Side-chain replacements in a nanobody against 5-carboxymethyl-2-hydroxymuconate isomerase

The target is 5-carboxymethyl-2-hydroxymuconate isomerase from a Gammaproteobacteria bacterium.

Target sequence: MPHSIVEYSHSVEKQIDPEILLATVHQTISKSPLFGVNDVSTRSMRYTHYRLGSKKAGFIHVTVRLFQGRSDRDKAELTRQIGEAVEAMGLIDTQISCECVDIHLPSIYRSKV

Starting nanobody, numbered sequentially rather than by an antibody scheme: QVQLQESGGGLVQAGGSLRLSCAASGNIVKILSMGWYRQAPGKERELVASIYSDGKTNYADSVKGRFTISRDNAKNTVYLQMNSLKPEDTAVYYCAAFVLVPDPSDPSNTLYEQYWGQGTQVTVSS

The two are predicted to dock like this:
Amino acid sequence: MPHSIVEYSHSVEKQIDPEILLATVHQTISKSPLFGVNDVSTRSMRYTHYRLGSKKAGFIHVTVRLFQGRSDRDKAELTRQIGEAVEAMGLIDTQISCECVDIHLPSIYRSKV
Amino acid sequence: QVQLQESGGGLVQAGGSLRLSCAASGNIVKILSMGWYRQAPGKERELVASIYSDGKTNYADSVKGRFTISRDNAKNTVYLQMNSLKPEDTAVYYCAAFVLVPDPSDPSNTLYEQYWGQGTQVTVSS
């Protein structure tokens, strides 16, 4: 049950439809053998105010929150795949980063729907 | 299956010119964008230039006025004309394409897909 969170600067939506960015990230994660196709949840947030050190650039940062127990190698391959998929969109002046974060299983609550 | 084939790299003296080509082949519904990226040893890959289906173009500041991206829609090919080359332009140049392809599980549907070429070396001697 991974949660994927796509954070992006407002400059990104001037270059590409954010729904396309969201769909690309979601599809990339859903193709991973680490997860079932119906288990992936993806959402986005646009940032109007931000800083990237002293640079005048935009950003896309993807956080994949997943259950613990995946190897560092599997996590790194997933983030590489997401990063390369987003990079291929041809966005100018946009820093791209992606990370995996383990979900704290002892404290998680999930409703049954 | 989509494939990208780059060509046109090589060795050139500073001040010279090269023209890179990238041909996309396969079952493509629509090319949304194509672009050129470069990676020098010990550096991160960076966007050099991109061109969108509506004709909009992007250029890295370091190449503006020297490089021109263009496309031939009939051949699904993008070109990068590189003029006034400098030693700092030395890198492996990669083509990438952002495309719509048919969904193999539902022929009435399309998927967003991204493809990268294998790269072509450009070396600019001083």

All structures and binding effects here are computed, so experiments could tell a different story.

1. What follows from changing Y to F at position 59, E to Y at position 113 and Q to Y at position 114 of the nanobody? In CDR2, Y59 grazes target I92. In CDR3, E113 forms a salt bridge with target K31, and Q114 rests on target A85 and A88. Result: Predicted affinity falls sharply, and the starting design remains the running best. The mutant cannot be placed reliably on the target, and no single replacement can be blamed.

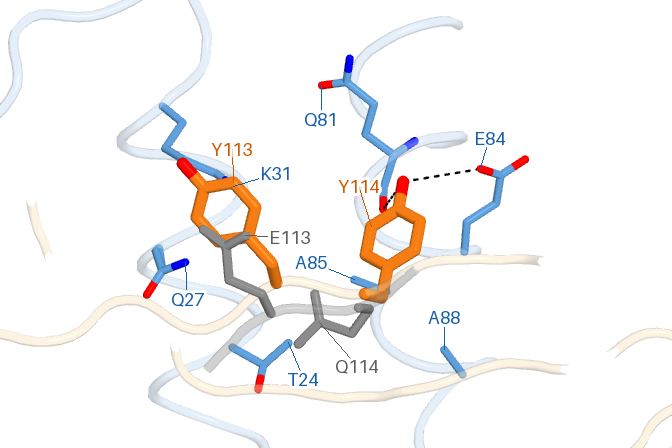
Q to Y at position 114 and E to Y at position 113 near target K31, A85 and A88, with old side chains gray, new ones orange and target residues blue. The close-ups each come from a single predicted structure, whose polar contacts are dashed; the discussion ignores those that don't recur across predictions.

2. F98 in CDR3 lies against the hydrophobic target residues I20 and M89. How does F to W at position 98 fare? Result: The mutant scores far below the running best, with no dependable binding geometry. The larger indole ring may not fit the space that the phenyl ring occupies.

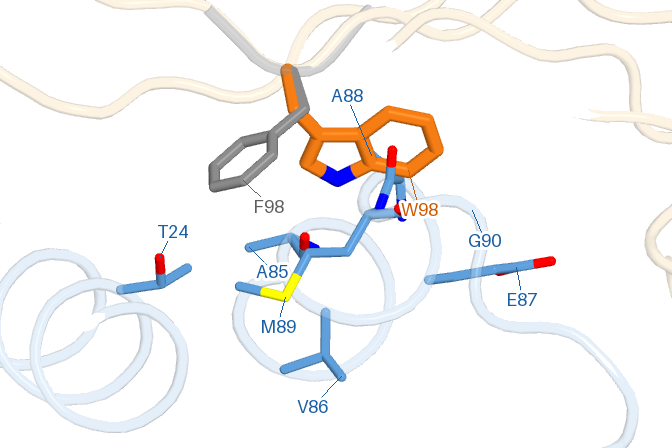
F to W at position 98, overlaid on the earlier pose, near target T24, A85, A88 and M89.

3. What is the effect of S to D at position 53 together with Y to F at position 59? Both sit in CDR2, where S53 has no lasting contact with the target and Y59 only brushes target I92. Result: This is a predicted gain, and both replacements enter the running best. D53 still makes no steady contact, and F59 meets target I92 just as lightly, so the contacts do not explain the improvement.

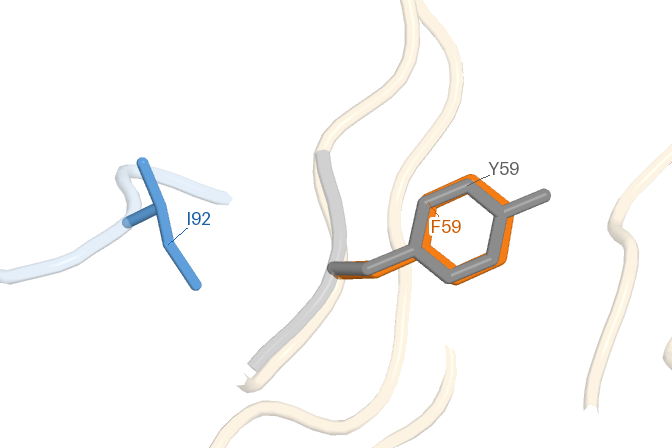
Y to F at position 59 beside target I92.

4. Binder F98 now nestles against target I16, I20 and M89. What does F to I at position 98 do? Result: It is expected to reduce affinity greatly, and the mutant's placement becomes uncertain. Isoleucine is hydrophobic too, but shorter and branched. Taken with the tryptophan mutant, this suggests that the patch selects for the size and flat shape of phenylalanine.

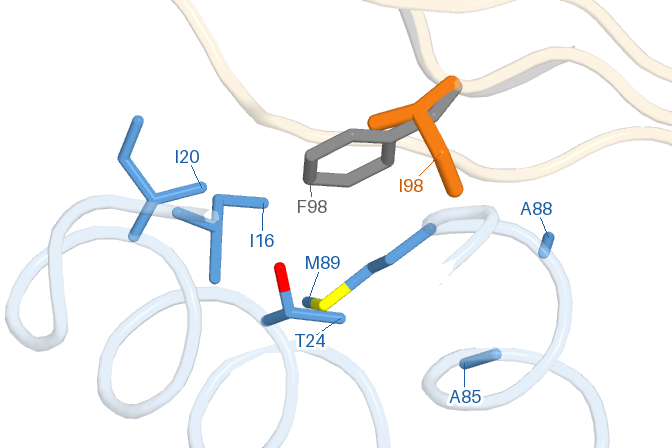
F to I at position 98, overlaid on the earlier pose, near target I16, I20 and M89.

5. How does the design respond to Y to F at position 52, T to P at position 110 and L to M at position 111? Y52 in CDR2 hydrogen-bonds to the backbone of target M89 and G90. In CDR3, T110 has no steady partner and L111 leans on target Q27. Result: Predicted affinity rises, and all three are carried forward. F52 lacks the hydrogen bonds and only skims target Q15, M89, G90 and L91. P110 makes no lasting contact, and M111 lightly touches target Q27 and K31. These contacts do not account for the gain. Proline might stiffen the loop, but its effect is not isolated.

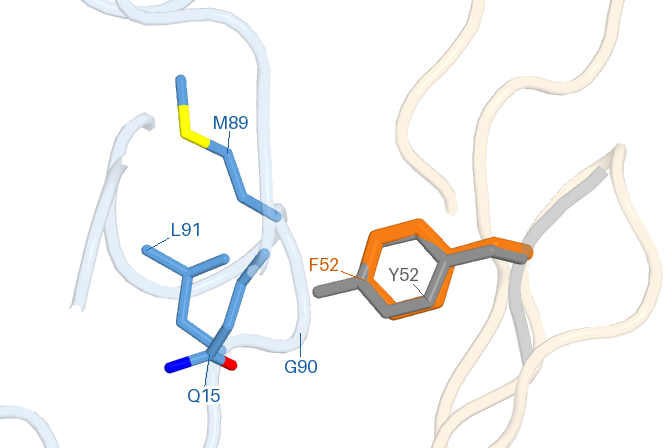
Y to F at position 52 beside target Q15, M89, G90 and L91.

6. What happens with S to T at position 50, N to D at position 58 and F to I at position 98? In CDR2, S50 and N58 both hydrogen-bond to the backbone of target G90, and N58 also lies against target I92. F98 meets target I16, I20 and M89. Result: The mutant is a much poorer predicted binder, without a reliable pose. Isoleucine at position 98 is damaging alone and could explain the loss, so little is learned about the other two.

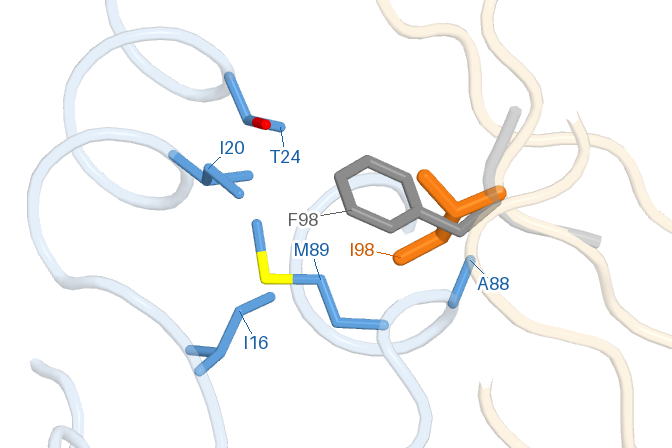
F to I at position 98, superimposed on the earlier pose, with target I16, I20, T24 and M89.

7. What about N to D at position 58 alone, where the binder's amide bonds to the target G90 backbone and rests on target I92? Result: There is a large predicted loss, and no clear binding mode emerges. Aspartate has nearly the same shape but is charged and cannot donate a hydrogen bond. The likely reason is that the target's backbone carbonyl needs a donor here.

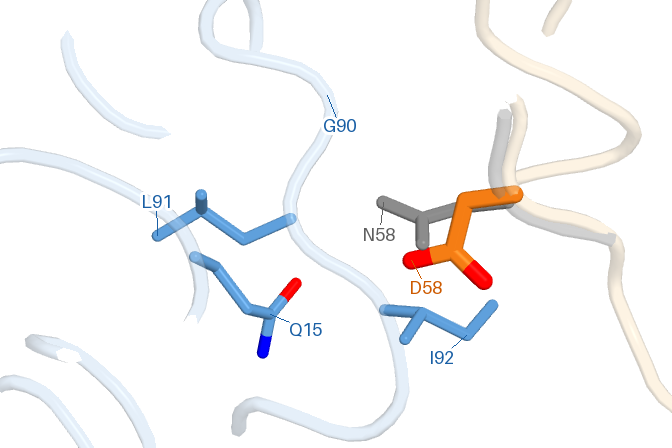
N to D at position 58, overlaid on the earlier pose, near target Q15, G90 and I92.

8. Y112 in CDR3 lies along a target helix at I20, A23 and Q27, and its backbone hydrogen-bonds to that Q27. How does Y to H at position 112 compare? Result: It scores below the running best. H112 makes only glancing contact with target I20, A23, T24 and Q27. The smaller, more polar ring probably covers this partly hydrophobic surface less well.

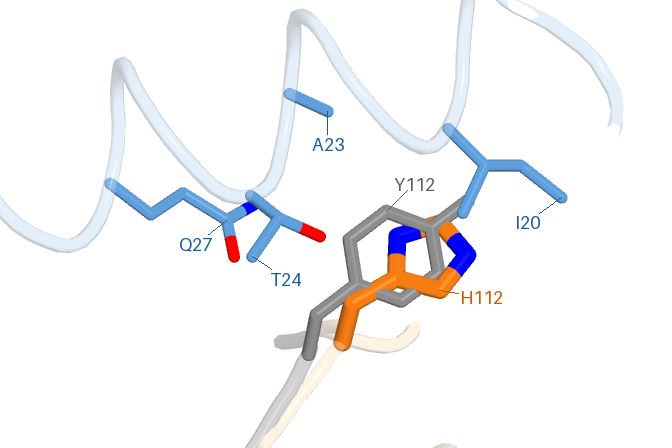
Y to H at position 112 beside target I20, A23, T24 and Q27.

9. What comes of E to G at position 113 with Q to Y at position 114? Binder E113 pairs with target K31, while Q114 sits on target A85 and A88. Result: The pair is expected to enhance affinity and joins the running best. Y114 hydrogen-bonds to the backbone of target Q81 and lies over target E84 and A85. G113 has no steady contact, M111 settles against target K31, and Y112 loses its packing against target Q27. Tyrosine's reach along the helix may outweigh the lost salt bridge, though glycine could also help the loop adjust. Since Y114 and F59 are both now accommodated, Y113 becomes the main suspect in mutant 1.

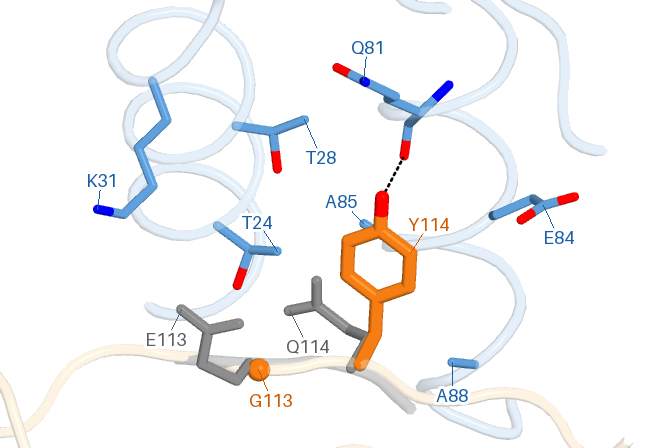
Q to Y at position 114 and E to G at position 113 near target K31, Q81, E84 and A85.

10. How does a mutant fare with F to N at position 52, N to E at position 58 and Y to M at position 114? F52 skims the target loop around G90, and N58 hydrogen-bonds to target Q15 and G90. Y114 engages target Q81, E84 and A85. Result: Predicted affinity falls steeply, leaving no trustworthy pose. Glutamate, like aspartate, cannot act as a donor at position 58, but the removal of either aromatic ring may also contribute.

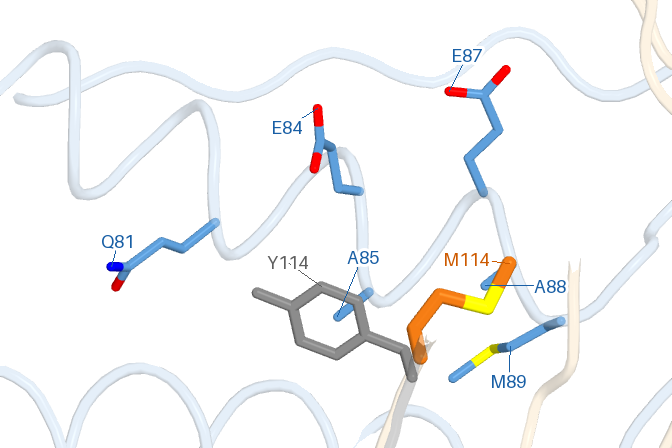
Y to M at position 114, overlaid on the earlier pose, near target Q81, E84 and A85.

11. What if the replacements are F to K at position 52, M to I at position 111 and Y to Q at position 114? F52 lightly touches target Q15 and M89 to L91, M111 rests on target K31, and Y114 meets target Q81, E84 and A85. Result: This mutant scores far below the running best, and its position on the target is unresolved. A charge beside hydrophobic target residues, branching at position 111 and the missing tyrosine ring are all possible causes.

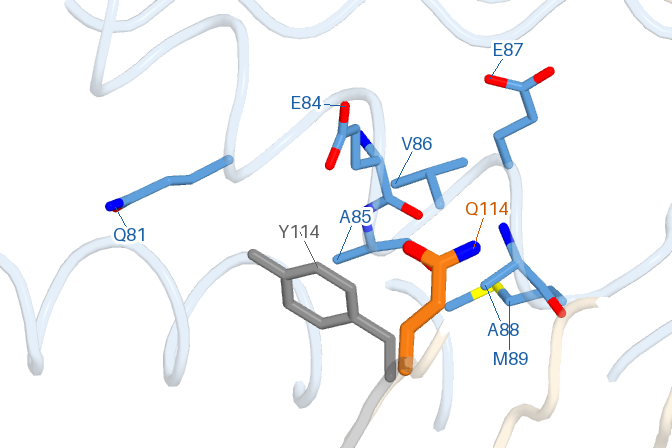
Y to Q at position 114, overlaid on the earlier pose, near target Q81, E84, A85 and A88.

12. A96, at the base of CDR3, touches target A88, and Y114 bonds to the target Q81 backbone while covering target E84 and A85. What follows from A to F at position 96 with Y to M at position 114? Result: The mutant is a poorer predicted binder. F96 reaches target A88 and G90, and M114 meets target T24, A85 and A88. However, the bond to target Q81 is gone, as is the one from framework Y37 to the target G90 backbone. The added hydrophobic contact apparently does not repay these losses.

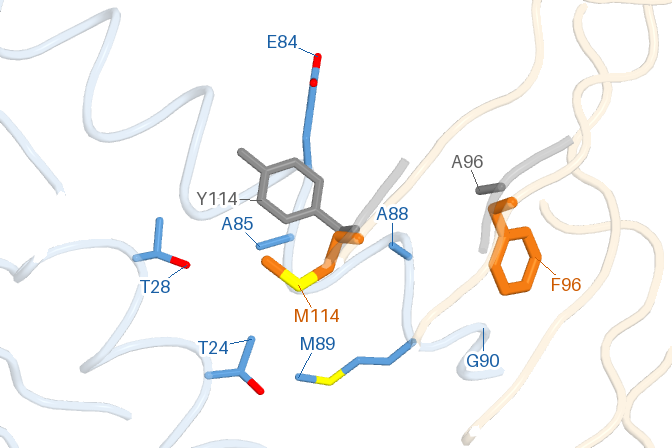
Y to M at position 114 and A to F at position 96 near target T24, A85, A88 and G90.

13. What is the effect of K to D at position 56, N to L at position 58 and M to W at position 111? K56 in CDR2 has no steady partner, N58 engages target Q15, G90 and I92, and M111 leans on target K31. Result: The predicted loss is large, with no well-defined complex. Leucine cannot make asparagine's side-chain hydrogen bonds, which fits the earlier results at position 58, although the charge reversal and the bulky tryptophan may add to the loss.

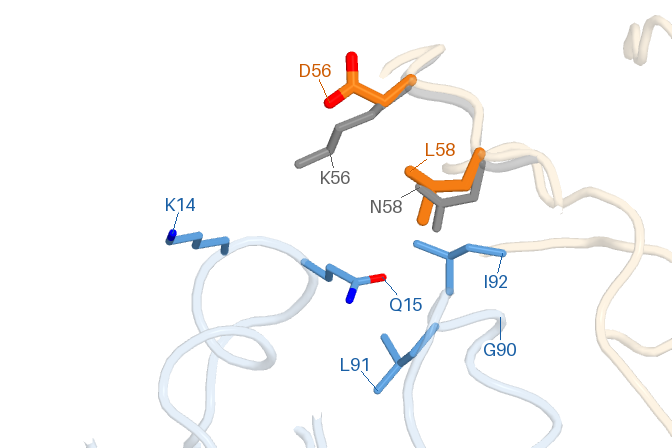
N to L at position 58 and K to D at position 56, overlaid on the earlier pose, near target Q15, G90 and I92.

14. A97 in CDR3 makes only faint contact with target A88. What does A to Y at position 97 do? Result: The mutant is a better predicted binder and becomes the running best. Y97 touches target A88 just as faintly, and binder N58 loses its hydrogen bond to target Q15, so the contacts offer no explanation. The ring may instead support the nanobody's own loop conformation.

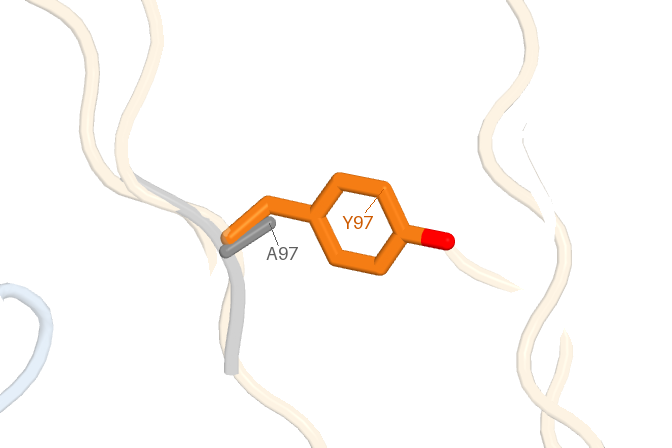
A to Y at position 97, with no target residue close enough to be drawn.

15. How does S to Y at position 50 combine with N to Y at position 58? Both original residues hydrogen-bond to the target G90 backbone, and N58 also contacts target I92. Result: The combination is expected to reduce affinity severely, and no convincing pose is found. Tyrosine can donate a hydrogen bond, but its hydroxyl sits much farther from the main chain, and the rings probably crowd the target loop.

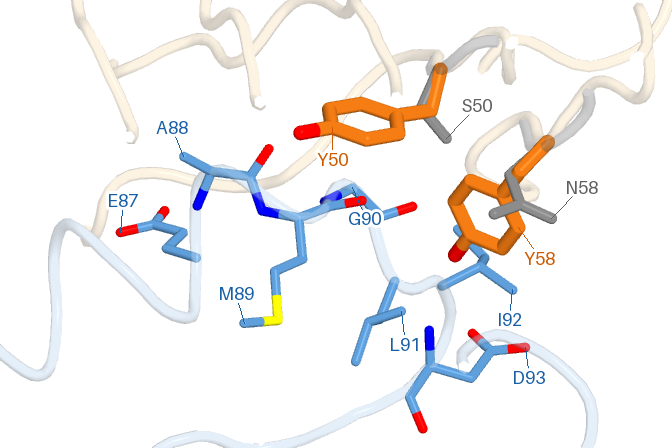
N to Y at position 58 and S to Y at position 50, overlaid on the earlier pose, near target M89, G90, L91 and I92.

16. Binder F52 only skims target Q15, M89, G90 and L91. What happens with F to A at position 52? Result: Predicted affinity falls a long way. A52 has no lasting contact with the target. The ring may shelter the neighbouring hydrogen bonds or help shape CDR2, either of which would also fit the losses in the mutants carrying asparagine or lysine here.

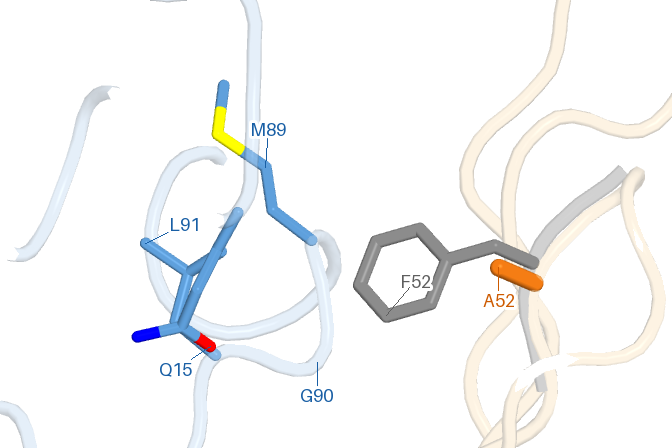
F to A at position 52 beside target Q15, M89, G90 and L91.

17. Binder S50 sits against target G90 and hydrogen-bonds to its backbone. How does S to T at position 50 fare alone? Result: It scores below the running best. T50 keeps the same contacts. Elsewhere, N58 regains its bond to target Q15 and Y114 adds contact with target A88, while framework W116 loses its packing against target E84. The extra methyl group may shift the fit, but the contacts give no clear cause.

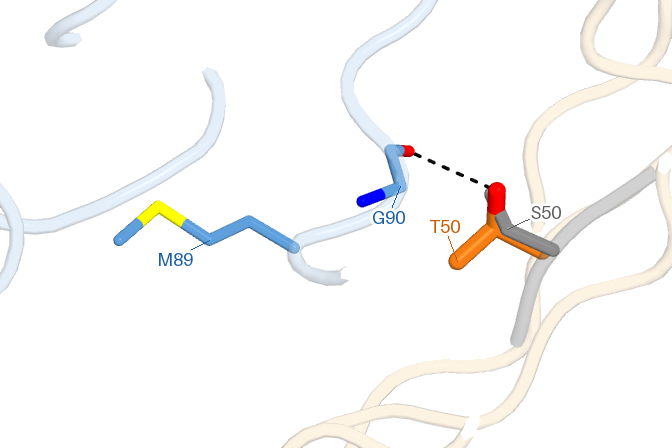
S to T at position 50 beside target M89 and G90.

The best design overall is mutant 14, a far better predicted binder than the start, with a confidently modelled interface. Its new residues are F52, D53, F59, Y97, P110, M111, G113 and Y114.

Final sequence: QVQLQESGGGLVQAGGSLRLSCAASGNIVKILSMGWYRQAPGKERELVASIFDDGKTNFADSVKGRFTISRDNAKNTVYLQMNSLKPEDTAVYYCAYFVLVPDPSDPSNPMYGYYWGQGTQVTVSS

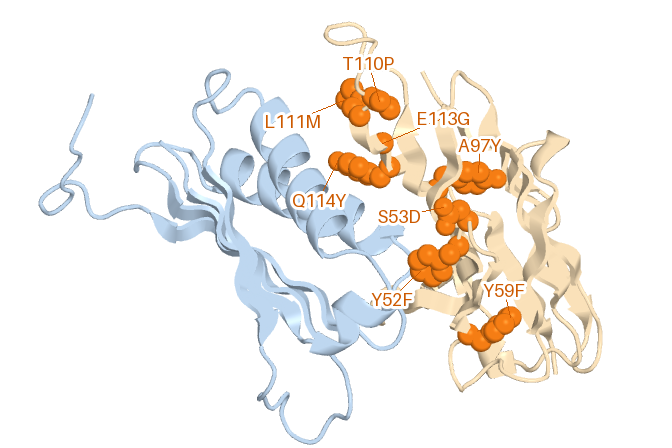
The whole final complex, with the target pale blue, the binder pale orange and side chains that differ from the start as orange spheres.

The predictions favor a binder that offers hydrogen bonds to the target backbone from E87 to G90. At target G90, this means compact donors, serine at binder position 50 and asparagine at 58. Binder S33 and Y37 also bond to this stretch, L47 covers target G90 and I92, R45 forms salt bridges with target E84 and E87, and W116 lies over target E84, E87 and A88. These five are never varied, so their importance is inferred from contacts alone.

Around that centre, the predictions favor particular aromatic rings: F98 against target I20, T24 and M89, Y112 against target I20 and A23, and F52 despite its light contact. Y114 along target Q81 to A85 is favored in combination with G113, and Y97 helps while scarcely meeting the target. The salt bridge to target K31 appears dispensable.

The modelled losses argue against tryptophan or isoleucine at binder position 98, aspartate at 58, alanine at 52, histidine at 112 and even threonine at 50. Other replacements at 58, tyrosine at 50 or 113, phenylalanine at 96 and removal of Y114 also look unfavorable, though that evidence comes only from combined replacements.